The target was a HicB-like antitoxin of toxin-antitoxin system domain-containing protein from Methanomicrobia: MKYKVVISKGKDGWYVVECPSIPGCVSQGKNFEEALENIKDAIQGCLAVLNEKIEIKGEEKLMEVAV

The starting antibody Fv, numbered sequentially along each chain, was: VH: EVQLVESGGGLVQPGGSLRLSCAASGFTFSSAMMNWVRQAPGKGLEWVGEISGSHASYTTHYAESVKGRFTISRDDSKNSLYLQMNSLKTEDTAVYYCARKPEILLGDDDGPPDNGPWGQGTTVTVSS VL: DIVMTQTPLSLSVTPGQPASISCKSSQSFNSEYLLLLINWVLQKPGQSPQRLIYEVSNRFSGVPDRFSGSGSGTDFTLKISRVEAEDVGVYYCMQTLDNTTFGQGTKLEIK

Predicted complex (target, then binder):
Amino acid sequence: MKYKVVISKGKDGWYVVECPSIPGCVSQGKNFEEALENIKDAIQGCLAVLNEKIEIKGEEKLMEVAV
Amino acid sequence: EVQLVESGGGLVQPGGSLRLSCAASGFTFSSAMMNWVRQAPGKGLEWVGEISGSHASYTTHYAESVKGRFTISRDDSKNSLYLQMNSLKTEDTAVYYCARKPEILLGDDDGPPDNGPWGQGTTVTVSS
Amino acid sequence: DIVMTQTPLSLSVTPGQPASISCKSSQSFNSEYLLLLINWVLQKPGQSPQRLIYEVSNRFSGVPDRFSGSGSGTDFTLKISRVEAEDVGVYYCMQTLDNTTFGQGTKLEIK
């Protein structure tokens, strides 16, 4: 599975990185490599939270959305 | 498919101003980082500047040669990128291109990124 | 800014012969993440630049397999195994860490 990320250097010299396909999935790092490692961890965490919401709301309405 | 179309080029005198536009389609514009790149006649490619997407608060960076004179902006509701050029100099004469900053793909599959082509360019001539 | 230095700046090649273009960076790209930032573009006569290679060595869709890229650290290379007439144009290496910078370009001609 691959994800597009967007990374830019902020005014304080930190790198800000975002995964646009996952709402709210952002991270930062002091250098380029750290920011990329951190967004990889954030992606895993964001997906885990989304998956828990689906499992908790295992009602008929939520199953139709998940299909 | 990604499409980028530049416009607004023309002839202008030194010290004048010009505003270039780049119309975008075929991708989620609000999350994309965008570049302006120029090419003086018979010369190579020169990066002019960039603007980040909405998450990075539309942060801009400029080449030293244009800093303080050029301003990059965008309107995500119109899928449009802009370059405001002030205090133009003859050395600003060039074809101006817009392009997406190359994407970074994380994961095991290295399939080609969906950056799309550069625009066709719009010509700016600064001459007295 | 990171300086990208190409050699040669001009190359004249007989059709069917190989070509090689070197690009040296003023700063090292020595991790798997930093290598993601090295690209090559081609500008054919009268056209806008087109994307050729991403992440040092991967061809964009539609790019013939006679094109290959390699390198690490400060040294990057674009090779064409057998030059064809349609390959004429100016080749640029580029890097996108922070401010984007391009090499000076290598003009490929058929002789």

Every structure and every change in binding described here came from computation, not measurement.

The first design put phenylalanine in place of heavy His55, in CDR-H2, and was flagged for a predicted gain in affinity. The histidine had rested against target Glu18 and Val26. The phenylalanine left Val26, kept Glu18 and spread across target strand residues Val6, Ile7, Ser8, Val16 and Val17, suggesting that a nonpolar ring suited this valine-rich surface. Elsewhere, heavy Met33 reached target Ile7, while heavy Leu106 and Asp109 loosened from target Leu36 and Lys2, respectively. This design became the template, the basis for further substitutions.

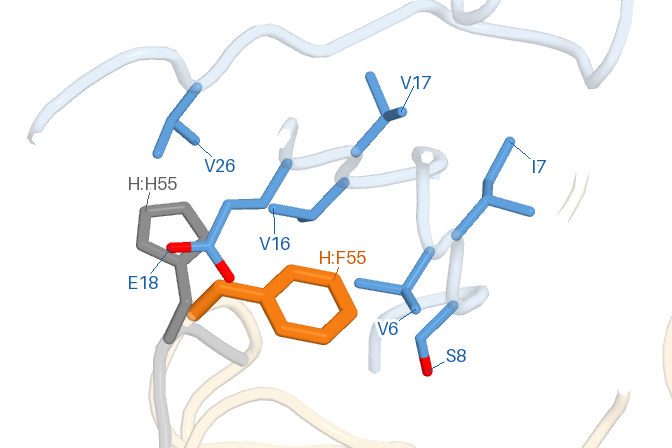
Phenylalanine (orange) in place of heavy His55 (gray), with target residues including Val6, Val16, Glu18 and Val26 in blue. Throughout, dashed lines are the polar contacts of just the one model drawn; a bond that most other predictions lack is treated as absent in the text.

With isoleucine in place of light Asp98, in CDR-L3, the antibody was predicted to bind far more weakly. The aspartate had lain against target Tyr15 and hydrogen-bonded to it, which an isoleucine side chain cannot do. That loss may have mattered, but the variant could not be placed reliably on the target. Asp98 stayed.

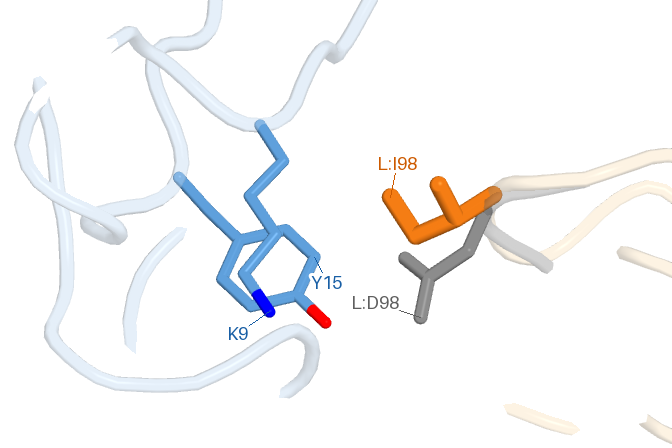
Isoleucine in place of light Asp98, with target Lys9 and Tyr15.

The complex with alanine in place of heavy Ser52, in CDR-H2, was modelled as about as tight as the template. Both residues only grazed target Ser8, so the hydroxyl apparently contributed little. The template was unchanged.

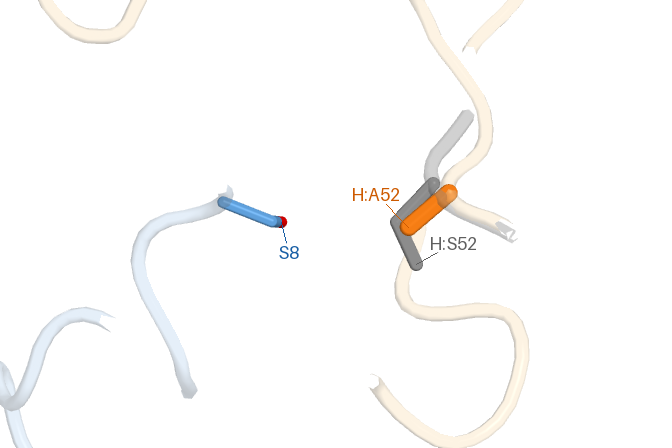
Alanine in place of heavy Ser52, with target Ser8.

Tryptophan in place of heavy Glu103, in CDR-H3, drew a prediction of a large affinity loss. The glutamate had leaned on target Lys4, whereas the tryptophan variant gave no trustworthy arrangement to inspect. Added bulk or the loss of negative charge beside the lysine could have been responsible, and the substitution was dropped.

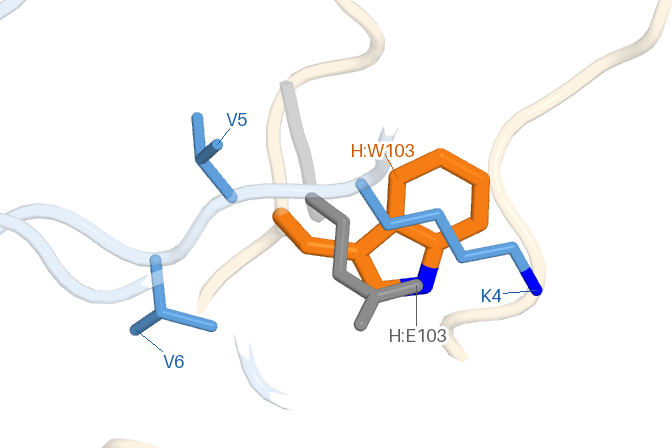
Tryptophan in place of heavy Glu103, with target Lys4, Val5 and Val6.

Once valine stood in place of heavy Met33, in CDR-H1, the antibody was expected to bind more strongly. The methionine had covered target Val6, Ile7 and Ser8, while the shorter valine scarcely reached the latter two. These contacts did not explain the gain. Val33 entered the template.

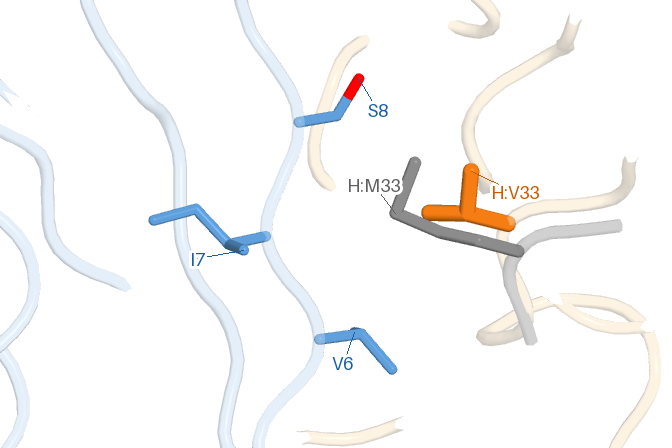
Valine in place of heavy Met33, with target Val6, Ile7 and Ser8.

Threonine in place of heavy Ser31, also in CDR-H1, gave a complex computed to be less tight than the template. Both residues touched target Pro20, but only serine hydrogen-bonded to target Glu18. Threonine's branch close to the backbone may have turned its hydroxyl away. Serine was kept.

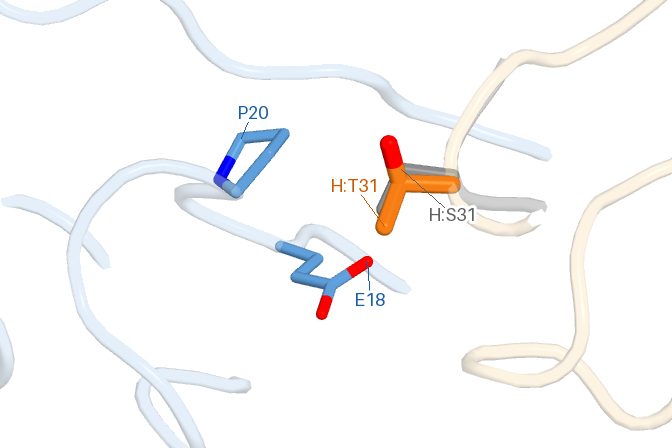
Threonine in place of heavy Ser31, with target Glu18 and Pro20.

Aspartate in place of heavy Glu103 registered as roughly neutral for predicted affinity. Glutamate's contact with target Lys4 gave way to glancing approaches to Lys4, Val5 and Val6. Set beside the tryptophan result, this suggested that modest size or negative charge mattered more than close packing. Glu103 remained.

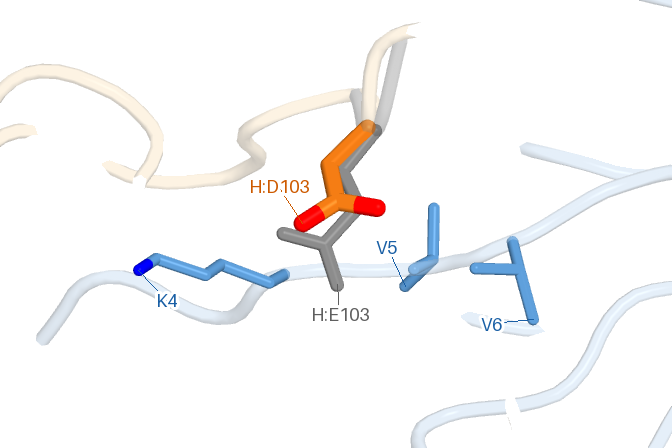
Aspartate in place of heavy Glu103, with target Lys4, Val5 and Val6.

With methionine in place of heavy Pro113, in CDR-H3, predicted binding grew stronger. Old and new residues alike merely brushed target Lys4, although heavy Glu103 gained contact with target Val6 and heavy Leu105 lost contact with target Lys4. The direct contacts offered no explanation; perhaps removing proline's backbone constraint let the loop settle differently. Met113 was carried forward.

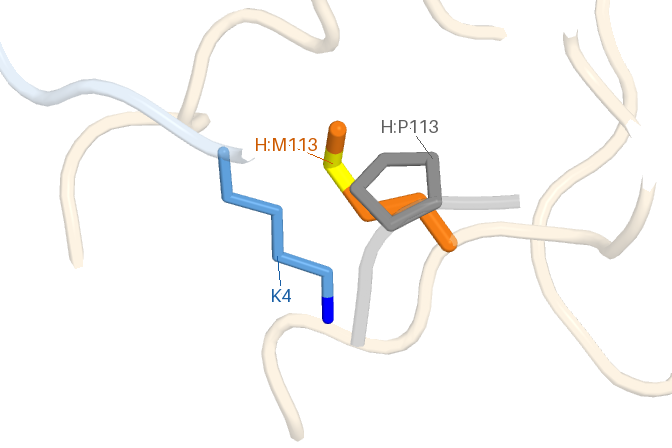
Methionine in place of heavy Pro113, with target Lys4.

The next design combined methionine in place of heavy Val33, alanine in place of heavy Ser52, proline in place of heavy Gly53 and valine in place of light Leu37. Its complex was predicted to be tighter than the template. The restored Met33 lay against target Val6 and Ser8, and Pro53, in CDR-H2, met target Val6 where glycine had made no lasting contact. Ala52 still only skimmed target Ser8, and light Val37, in CDR-L1, preserved the contact with target Phe32.

Meanwhile, heavy Phe55 lost target Ile7 and Ser8, and heavy Ala56 lost target Val16. Fuller nonpolar cover over Val6 might have outweighed those losses, but no single substitution could be credited. All four passed into the template.

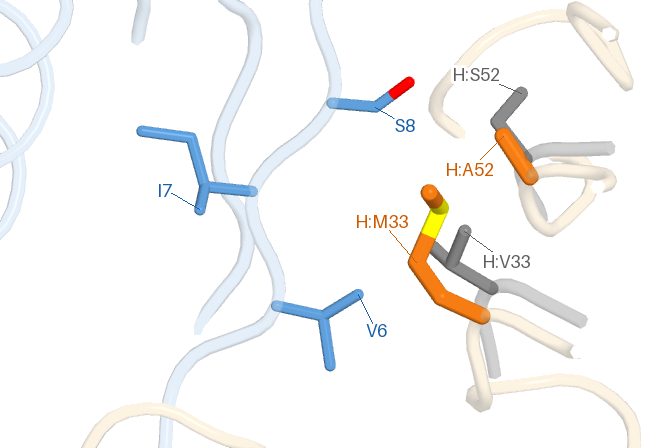
Methionine in place of heavy Val33 and alanine in place of heavy Ser52, with target Val6, Ile7 and Ser8.

For glutamate in place of heavy Asp109, in CDR-H3, the prediction was little change in affinity. Both acids sat at the fringe of target Lys2, so the extra length brought no closer engagement. The template kept aspartate.

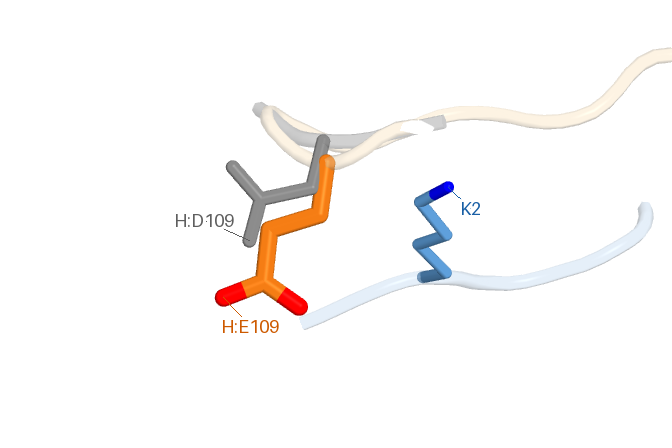
Glutamate in place of heavy Asp109, with target Lys2.

With valine again in place of heavy Met33, the antibody was computed to bind about as strongly as before. Methionine's packing against target Val6 and Ser8 became faint contact with Val6 and Ile7. Heavy Thr59 gained target Gly10, while heavy Pro53 and His61 lost their packing against target Val6 and Lys9, respectively. Valine's earlier advantage thus seemed to depend on its surroundings, and Met33 stayed.

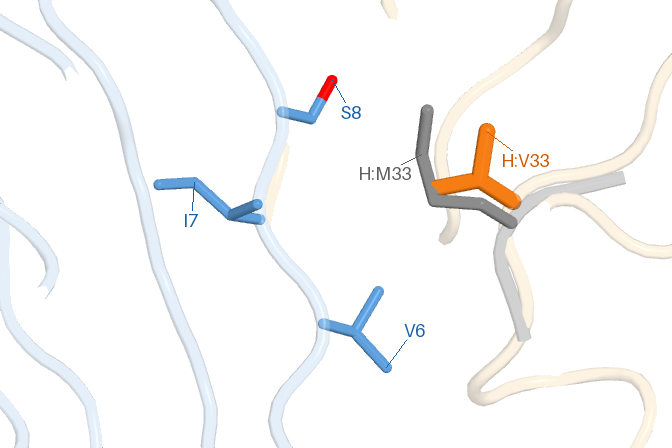
Valine in place of heavy Met33, with target Val6, Ile7 and Ser8.

The complex carrying glutamate in place of heavy Leu106, in CDR-H3, was modelled as looser than the template. Both residues made a backbone-to-backbone hydrogen bond with target Tyr3 and rested on target Val5, so no lost contact accounted for the result. A plausible cause was the cost of drawing a charged group out of water onto a nonpolar patch. Leucine was retained.

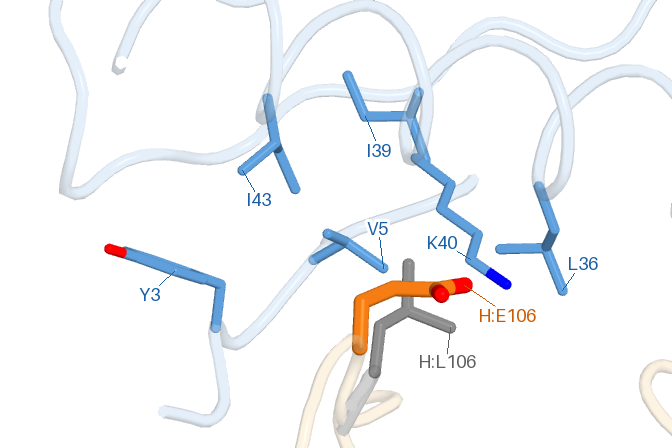
Glutamate in place of heavy Leu106, with target Tyr3, Val5, Leu36, Ile39, Lys40 and Ile43.

Isoleucine in place of heavy Leu106 came out about even in predicted affinity. It preserved the backbone bond to target Tyr3 and the contact with Val5, and also reached target Lys40 and Ile43. The site appeared to accept either nonpolar shape without rewarding the added contacts. The template stood.

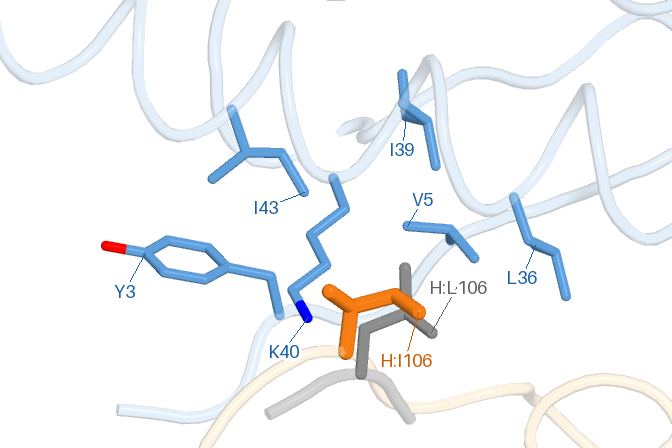
Isoleucine in place of heavy Leu106, with target Tyr3, Val5, Lys40 and Ile43.

With arginine in place of heavy Ser31, binding was expected to be about as strong as before. In this template serine simply lay against target Pro20; arginine did likewise and added a salt bridge to target Glu18. The cost of ordering a long, well-hydrated side chain may have offset that bridge. Arginine was not adopted.

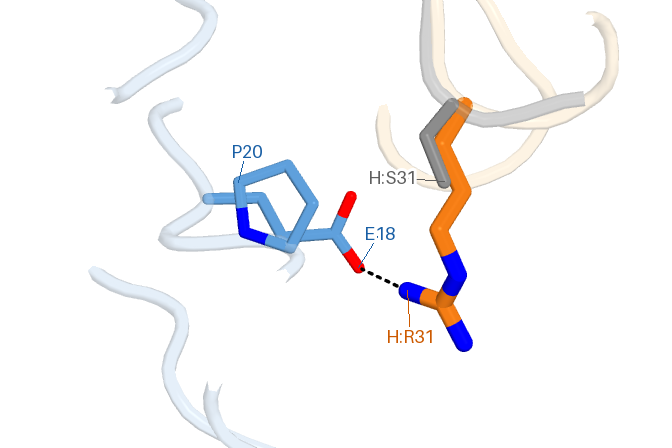
Arginine in place of heavy Ser31, with target Glu18 and Pro20.

Another design altered the heavy chain with glycine in place of Met33, methionine in place of Ile104, isoleucine in place of Leu106 and tyrosine in place of Asp109. Its complex was predicted to be far less tight than the template. Gly33 gave up methionine's packing against target Val6 and Ser8. Met104, in CDR-H3, kept the backbone bond to target Val5 and the contact with Phe32, but traded packing against Val5 and Leu36 for Ile7. Ile106 added target Lys40, and Tyr109 settled against target Lys2.

Elsewhere, heavy Thr59 gained target Gly10, and heavy His61 lost its hydrogen bond to the backbone of target Lys9. Since Ile106 had been tolerated alone, suspicion fell on the other substitutions or their combination. None was kept.

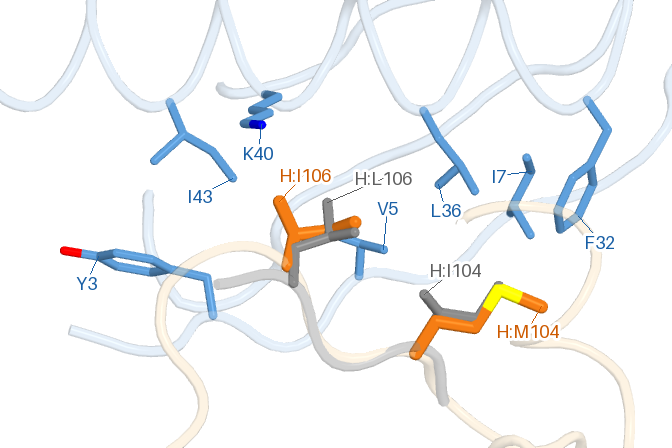
Methionine in place of heavy Ile104 and isoleucine in place of heavy Leu106, with target Tyr3, Val5, Ile7, Phe32, Leu36 and Lys40.

The best design overall carried heavy Ala52, Pro53, Phe55 and Met113 and light Val37, with heavy Met33 as at the start. Its interface was confidently modelled, and its predicted binding was far better than the starting antibody's.

Its sequence was: VH: EVQLVESGGGLVQPGGSLRLSCAASGFTFSSAMMNWVRQAPGKGLEWVGEIAPSFASYTTHYAESVKGRFTISRDDSKNSLYLQMNSLKTEDTAVYYCARKPEILLGDDDGPMDNGPWGQGTTVTVSS VL: DIVMTQTPLSLSVTPGQPASISCKSSQSFNSEYLLLVINWVLQKPGQSPQRLIYEVSNRFSGVPDRFSGSGSGTDFTLKISRVEAEDVGVYYCMQTLDNTTFGQGTKLEIK

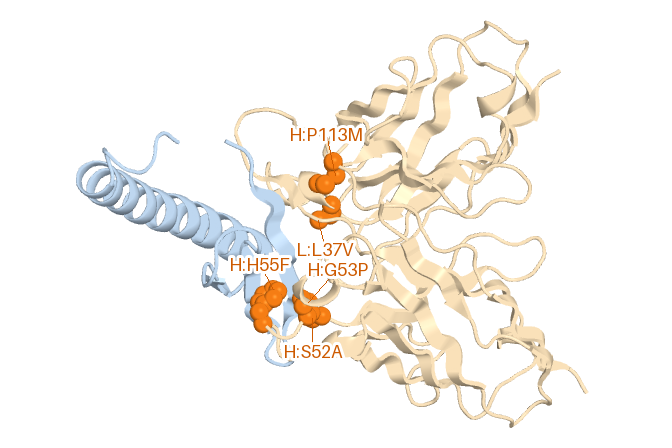
The whole final complex, with the target pale blue, the binder pale orange and side chains that differ from the start as orange spheres.

Taken together, the predictions favored nonpolar cover over the target strands around Val6 and Val16, supplied by an aromatic ring at heavy 55 alongside heavy Met33 and Pro53. They also favored methionine over proline at heavy 113. Heavy Ile104 and Leu106 paired their backbones with target Val5 and Tyr3 while offering aliphatic side chains. On the target helix, light Tyr33, Val37 and Leu97 gathered around Phe32, with the tyrosine hydrogen-bonding to target Glu37.

Among polar positions, the predictions favored aspartate at light 98, facing target Lys9 and Tyr15, and either acid at heavy 103, near target Lys4. The substitutions to avoid were isoleucine at light 98, a bulky ring at heavy 103, an acid at heavy 106 and threonine at heavy 31. Extra contacts alone, even a salt bridge, did not ensure stronger predicted binding.